A binder for this site on a bacterial DUF2862 domain-containing protein had to cover a surface, mostly strands, where acidic and basic side chains lay among a few nonpolar ones. Burying nonpolar groups is generally favorable, but taking water away from a charge is costly unless a partner replaces it.

Target sequence: MNATTKTNRRLTPGTQVVSREDGEPGRIVRVCTFRRNGIDAWSYLVDTAAGREIWEVGELFVPTQA

Starting minibinder, 85 residues: GNNKLSNKELDEIEEEFLEMMKFLGEDAPEYKEDTRKLILEEFLNLIEKIRKNGGKVSDKDIEKGLKISKKFRKLHRKIRKLKNQ

A model of the two together, with the target as the first chain:
């Protein structure tokens, strides 16, 4: 139901994502939450074919949902 | 603030990053070895600072962690380009 181009909602572990930088696919392993300058923020630990990376919210999108 | 990490959480974060660094240069272990060592050193210094501060994570610590993550990702991308050639 949700629009596939919106990534400002907190995604859940297991969600398949794609890097906006280079199109690399990945899967969220963990949501890393914290406060940044007094505001709730988060990043994602992502499994990729080339290893694990930390991706920020604005650096990925969820491809077309089933 | 609200950013506080337990010793167990810090250990888990450290172990995860060490594993990420291990896989980073697997196919090209000599490639930018000094850069990889500096990234790891910055990370370990940050973790130890947080441990010594009782697990409290300042805004400056958050920004440093994000910068380290960006340096890692830049290097990771360069290594992937070498593997694809």
């Amino acid at each position: 139901m949700n629009a596939t181009t919106k990534t400002n909602r907190r995604l859940t572990p297991g969600t398949q994502v794609v890097s906006r930088e280079d199109g690399e696919p990945g899967r969220i392993v963990r949501v890393c939450t914290f406060r940044r300058n007094g505001i709730d923020a988060w990043s994602y630990l992502v499994d990729t074919a080339a290893g694990r990376e930390i991706w920020e919210v604005g650096e990925l999108f969820v491809p077309t949902q089933a | 603030g609200n950013n506080k990490l337990s010793n167990k959480e810090l250990d888990e974060i450290e172990e995860e990053f060490l594993e990420m660094m291990k896989f980073l240069g697997e196919d090209a272990p000599e490639y930018k070895e000094d850069t990889r060592k500096l990234i790891l050193e910055e990370f370990l210094n940050l973790i130890e600072k947080i441990r010594k501060n009782g697990g409290k994570v300042s805004d400056k610590d958050i920004e440093k962690g994000l910068k380290i993550s960006k340096k890692f990702r830049k290097l990771h991308r360069k290594i992937r380009k070498l593997k694809n050639q």

All structures and effects on binding were computed, not measured. Each variant was made from the best design so far, called the parent.

## Variant 1: positions 66, 76 and 80

With Leu66Phe, His76Asn and Arg80His, all in binder helix 3, the variant was predicted to outperform the starting design. The start had no reliable modelled pose, but here Phe66 packed against target Phe34, Arg36, Ser43 and Glu56. Asn76 hydrogen-bonded to target Glu53 and the backbone of target Ala50, while His80 rested on target Ala49 and Ala50. A broad ring on the strands and a short amide beside the loop plausibly anchored the helix, though no single edit could be credited. All three were carried forward.

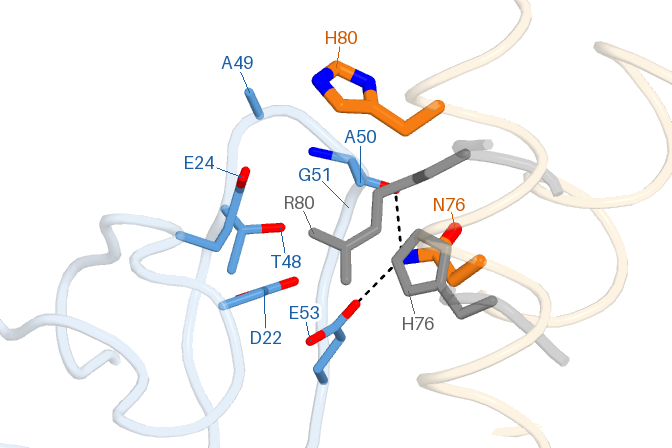
His76Asn and Arg80His near target Ala49, Ala50 and Glu53, with old side chains gray, new ones orange and target residues blue. Here and below, any dashes link polar atoms that lie close in one sampled model; a bond that most other predictions lack is treated as absent in the text.

## Variant 2: positions 62, 76 and 80

With Ile62Leu, Asn76Leu and His80Tyr in helix 3, predicted binding came out far weaker than for the parent, which was kept. No dependable pose remained. Ile62 had packed against target Phe34, and His80 against target Ala49 and Ala50. Leucine's side chain could not reproduce the hydrogen bonds of Asn76, a likely cost, although the altered shapes at 62 and 80 may also have mattered.

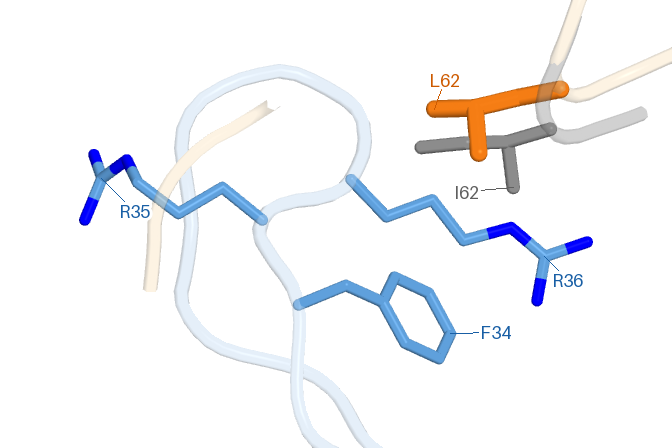
Ile62Leu, laid onto the parent's pose, near target Phe34, Arg35 and Arg36.

## Variant 3: positions 16, 66, 70 and 76

For Glu16Asp in helix 1, with Phe66Leu, Lys70Arg and Asn76Gly in helix 3, the computed verdict was a large loss. In the parent, Glu16 had formed a salt bridge with target Arg30, and Lys70 with target Glu56 and Glu59. The edits preserved those charges but changed their reach, and also removed the Phe66 ring and the Asn76 amide. Any of these could explain why the variant had no settled placement. It was dropped.

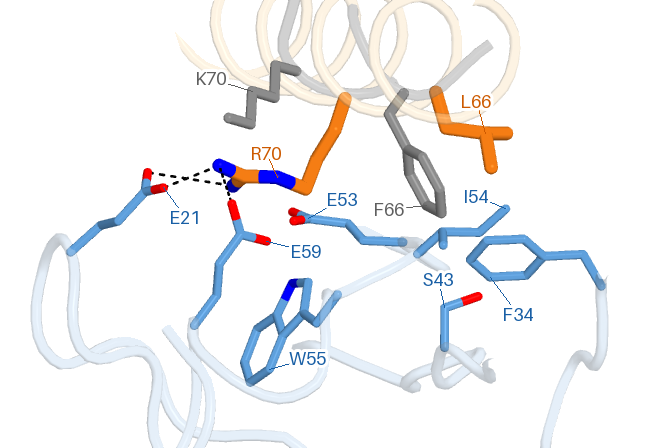
Phe66Leu and Lys70Arg near target Phe34, Ser43, Ile54 and Glu59.

## Variant 4: positions 3, 77 and 80

The takeaway for Asn3Gln, Arg77Lys and His80Phe was that predicted binding deteriorated sharply. Asn3, in the binder's N-terminal loop, had lain against target Phe34 and Arg35 and hydrogen-bonded to the latter's backbone. In helix 3, Arg77 had bridged target Asp22 and Glu53, and His80 had covered target Ala49 and Ala50. Each edit looked chemically mild, yet together they left no credible pose, and none was retained.

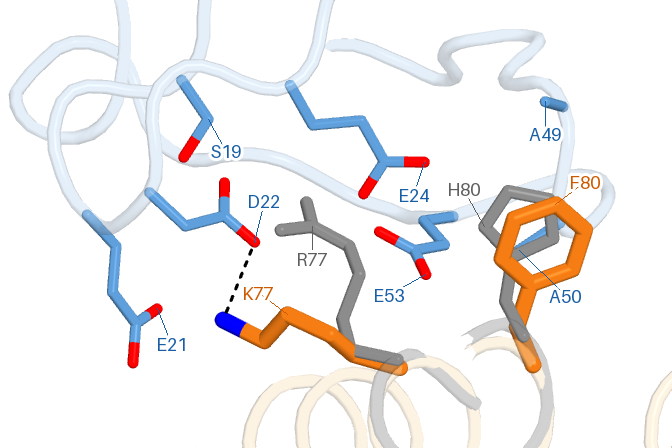
Arg77Lys and His80Phe near target Asp22, Ala49, Ala50 and Glu53.

## Variant 5: position 59

With the parent as the baseline, Asp59Leu greatly lowered predicted affinity. Asp59, in helix 3, had touched target Asn37 and hydrogen-bonded to its backbone. A leucine side chain cannot accept that bond, which may be why the binder could no longer be placed with confidence. Aspartate stayed.

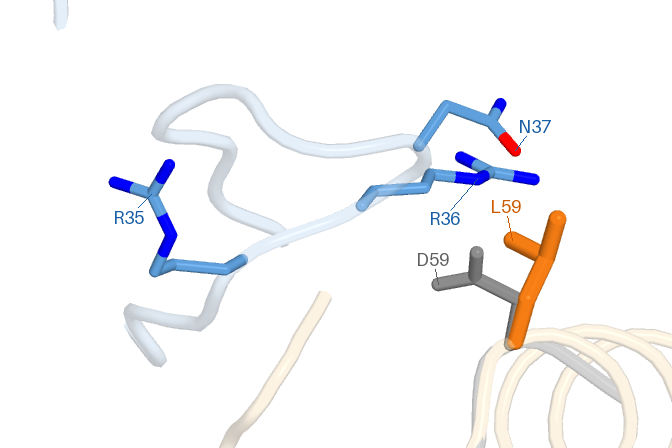
Asp59Leu, laid onto the parent's pose, near target Arg35, Arg36 and Asn37.

## Variant 6: position 23

Once Phe23His was made in helix 1, the parent was outperformed in predicted binding. Phe23 had only grazed target Ala50 and Gly51, and His23 made no persistent target contact, so the contacts did not explain the gain. A smaller, more polar ring may have suited the edge of the interface. This variant became the parent.

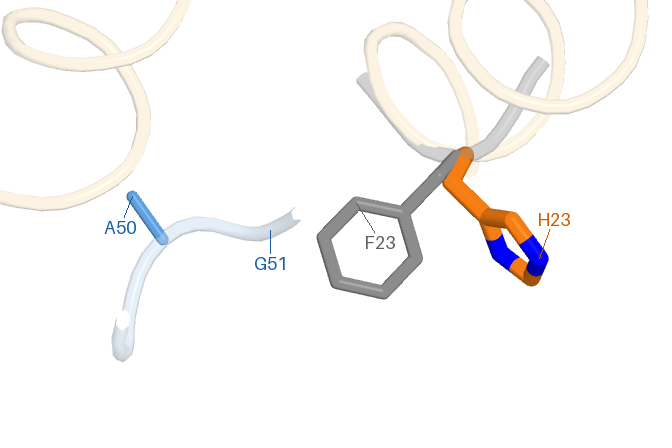
Phe23His near target Ala50 and Gly51.

## Variant 7: position 77

With Arg77Glu in helix 3, modelled binding came out far weaker than for the parent. Arg77 had formed salt bridges with target Asp22 and Glu53 and leaned on target Glu24. Placing another carboxylate among these acids probably turned attraction into repulsion. No reliable pose emerged, and the edit was discarded.

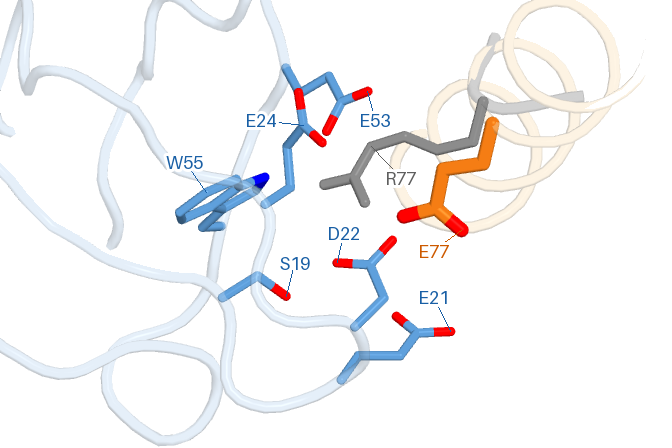
Arg77Glu, laid onto the parent's pose, near target Asp22, Glu24 and Glu53.

## Variant 8: position 77

The computed verdict on Arg77Tyr was a large loss. The binder had no convincing placement on the target. Tyrosine offered bulk and a hydroxyl, but no positive charge for target Asp22 and Glu53, which suggested that merely avoiding repulsion was not enough at this acidic patch. Arginine was kept.

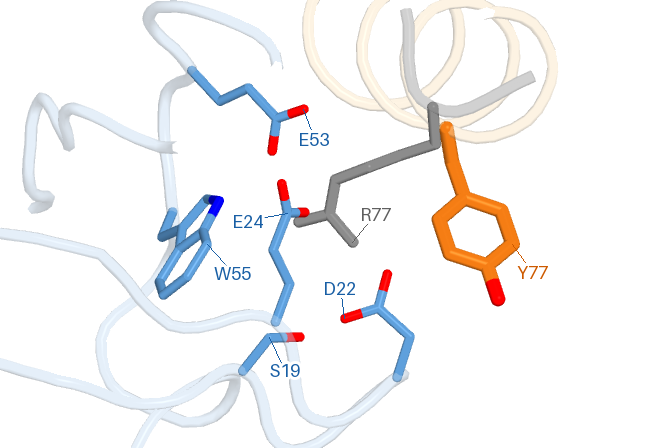
Arg77Tyr near target Asp22, Glu24, Glu53 and Trp55.

## Variant 9: position 16

For Glu16Lys, the takeaway was a steep fall in predicted binding. In this parent, Glu16 reached from helix 1 to pair with target Arg30 and Arg52 and pack against target Leu45. Lysine would have faced those arginines with a like charge, a probable reason that no trustworthy pose was found. The parent stood.

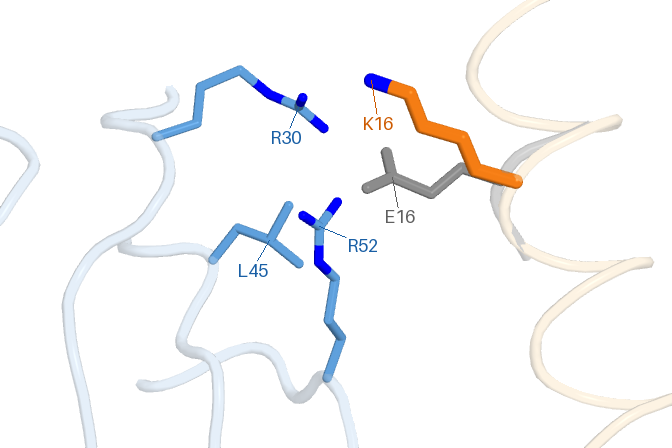
Glu16Lys, laid onto the parent's pose, near target Arg30, Leu45 and Arg52.

## Variant 10: position 69

Relative to the parent, Ser69Ala raised predicted affinity. Ser69, in helix 3, had only brushed target Ile54, whereas Ala69 packed against it. Removing the hydroxyl probably gave the isoleucine a better nonpolar neighbor, and alanine's preference for helices may also have helped. The edit was carried forward.

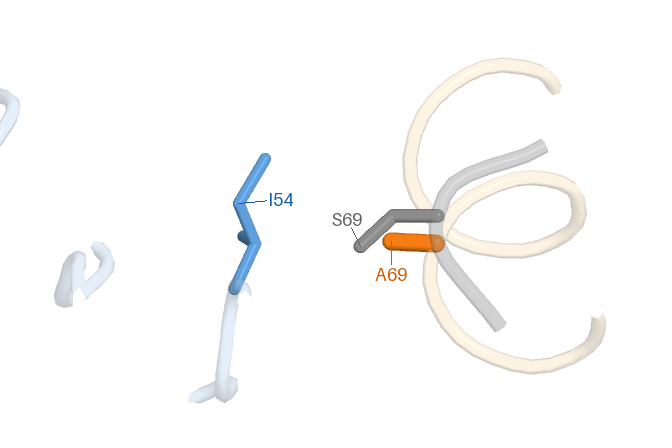
Ser69Ala beside target Ile54.

## Variant 11: position 77

When Arg77Lys was made alone, the parent was predicted to remain the better binder. Lys77 kept the salt bridge to target Asp22 and added one to target Glu21, but lost arginine's contacts with target Glu53 and Glu24. Elsewhere, binder Lys70 gained a salt bridge to target Glu59, and binder Arg73 gained one to target Glu53 and a hydrogen bond to target Ser19.

The loss was milder than with glutamate or tyrosine. Positive charge seemed to preserve the pose, while arginine's longer reach and broad guanidinium group probably spanned the acids better. Lysine was not adopted.

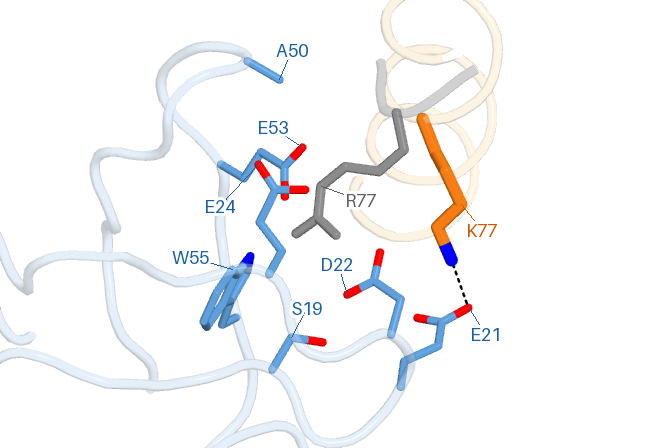
Arg77Lys near target Glu21, Asp22, Glu24 and Glu53.

## Variant 12: positions 63, 66 and 69

With Glu63Lys, Phe66His and Ala69Thr in helix 3, computed binding came out far weaker than for the parent. Glu63 had paired with target Arg36, so lysine risked repulsion. Histidine offered a smaller, more polar ring to target Phe34, and threonine put a hydroxyl and a branch beside target Ile54. Their separate effects were unknown, and the variant, lacking a dependable pose, was dropped.

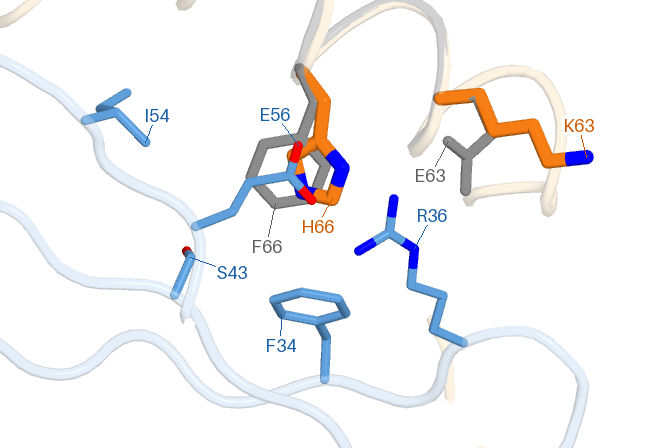
Phe66His and Glu63Lys, laid onto the parent's pose, near target Phe34, Arg36 and Glu56.

## Variant 13: position 69

On Ala69Ile, the predicted verdict was a loss. Both side chains packed against target Ile54, so the contacts alone gave no reason. Since alanine had also beaten serine, the position seemed to favor a residue that was both small and nonpolar, perhaps because space was tight or because alanine best supported the helix. Ala69 stayed.

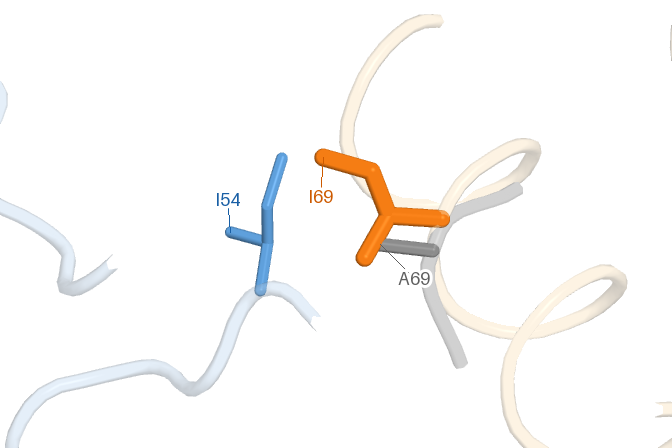
Ala69Ile beside target Ile54.

## Variant 14: positions 3, 20, 59 and 76

The upshot of Asn3Phe, Met20Gln, Asp59Pro and Asn76Ile was that modelled binding deteriorated severely. Binder Asn3, Asp59 and Asn76 had hydrogen-bonded to the target backbone at Arg35, Asn37 and Ala50, respectively, and all became nonpolar. Met20, in helix 1, had rested against target Arg52. Lost hydrogen bonds were a plausible reason that no firm pose remained, though proline could also have disturbed helix 3. None of the edits was kept.

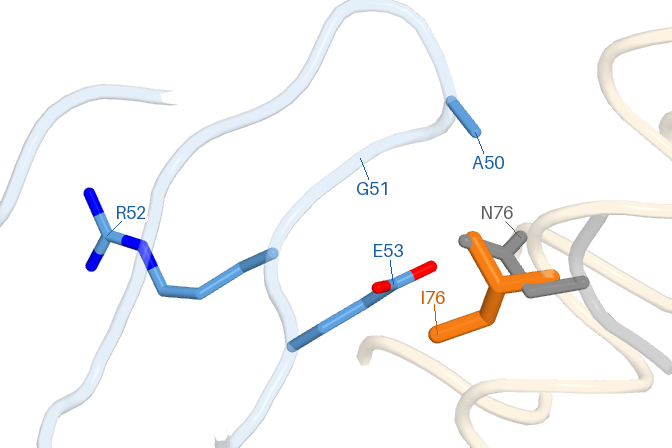
Asn76Ile, laid onto the parent's pose, near target Ala50, Gly51, Arg52 and Glu53.

## Variant 15: positions 1, 4, 5 and 72

Against the parent as baseline, Gly1Ser, Lys4Leu, Leu5Phe and Phe72His raised predicted affinity. In the binder's N-terminal loop, position 1 still only skimmed target Arg35, and positions 4 and 5 had no lasting target contact before or after. In helix 3, Phe72 had scarcely reached target Arg52 and Glu53, whereas His72 packed against that glutamate.

Unedited binder residues also gained contacts: Met20 with target Ile54, Arg77 through packing with target Glu53, and His23 through a hydrogen bond to the backbone of target Ala50. This suggested a closer fit, but His72 was never tested apart from the loop edits. All four were carried forward.

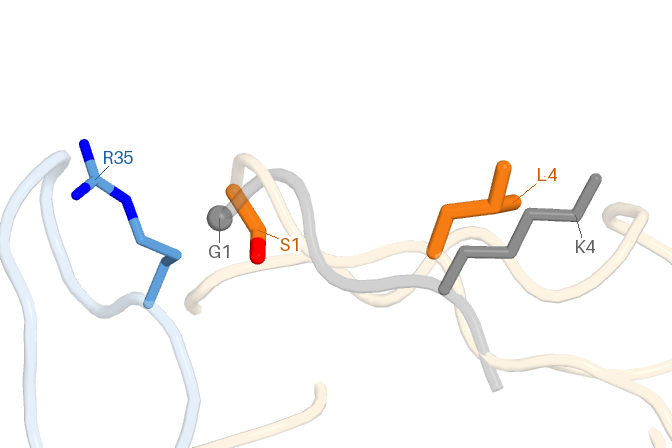
Gly1Ser and Lys4Leu with target Arg35.

## Variant 16: position 2

With Asn2Glu in the N-terminal loop, the variant was predicted to roughly match the parent as a binder. Both side chains made only glancing contact with target Arg35, and the new negative charge formed no salt bridge, perhaps because the chain end was mobile. The parent was retained.

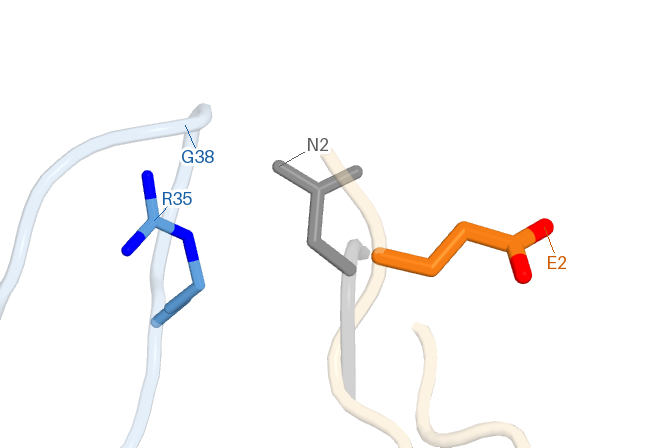
Asn2Glu near target Arg35 and Gly38.

## The resulting design

Variant 15 was the best overall, with a confidently modelled interface and far better predicted binding than the start. It carried Gly1Ser, Lys4Leu, Leu5Phe, Phe23His, Leu66Phe, Ser69Ala, Phe72His, His76Asn and Arg80His.

Final sequence: SNNLFSNKELDEIEEEFLEMMKHLGEDAPEYKEDTRKLILEEFLNLIEKIRKNGGKVSDKDIEKGFKIAKKHRKLNRKIHKLKNQ

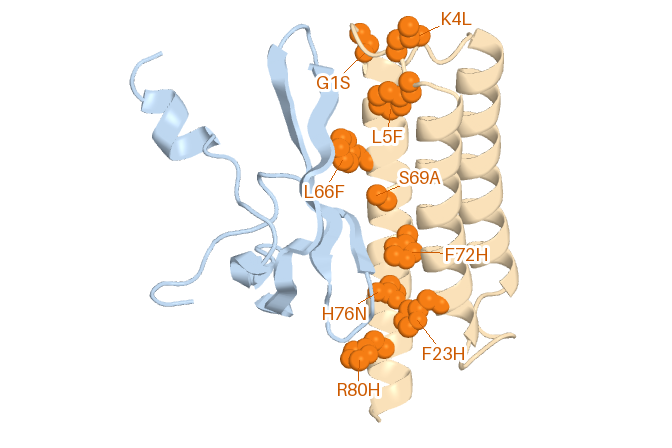
The whole final complex, with the target pale blue, the binder pale orange and side chains that differ from the start as orange spheres.

## What the predictions favored

The predictions favored complementary charges: arginine at binder position 77 for target Asp22 and Glu53, and glutamate at 16 for target Arg30 and Arg52. In the final model, binder Glu63 also paired with target Arg36, and binder Arg73 with target Glu21 and Glu59, though neither was tested alone.

Over target Phe34 and Ile54, the favored design placed nonpolar side chains: Met20, Ile62, the Phe66 ring and a small Ala69. Polar binder residues Asn3, His23, Asp59 and Asn76 hydrogen-bonded to the target backbone, while His72 and His80 added packing. Among these, only positions 23, 59 and 69 were probed by single edits.

The changes to avoid, as predicted, were charge reversal at binder positions 16 or 77, tyrosine or even lysine at 77, leucine at 59, and serine or isoleucine in place of Ala69. Every combination that removed Phe66 or Asn76 also fared far worse, so both looked worth preserving.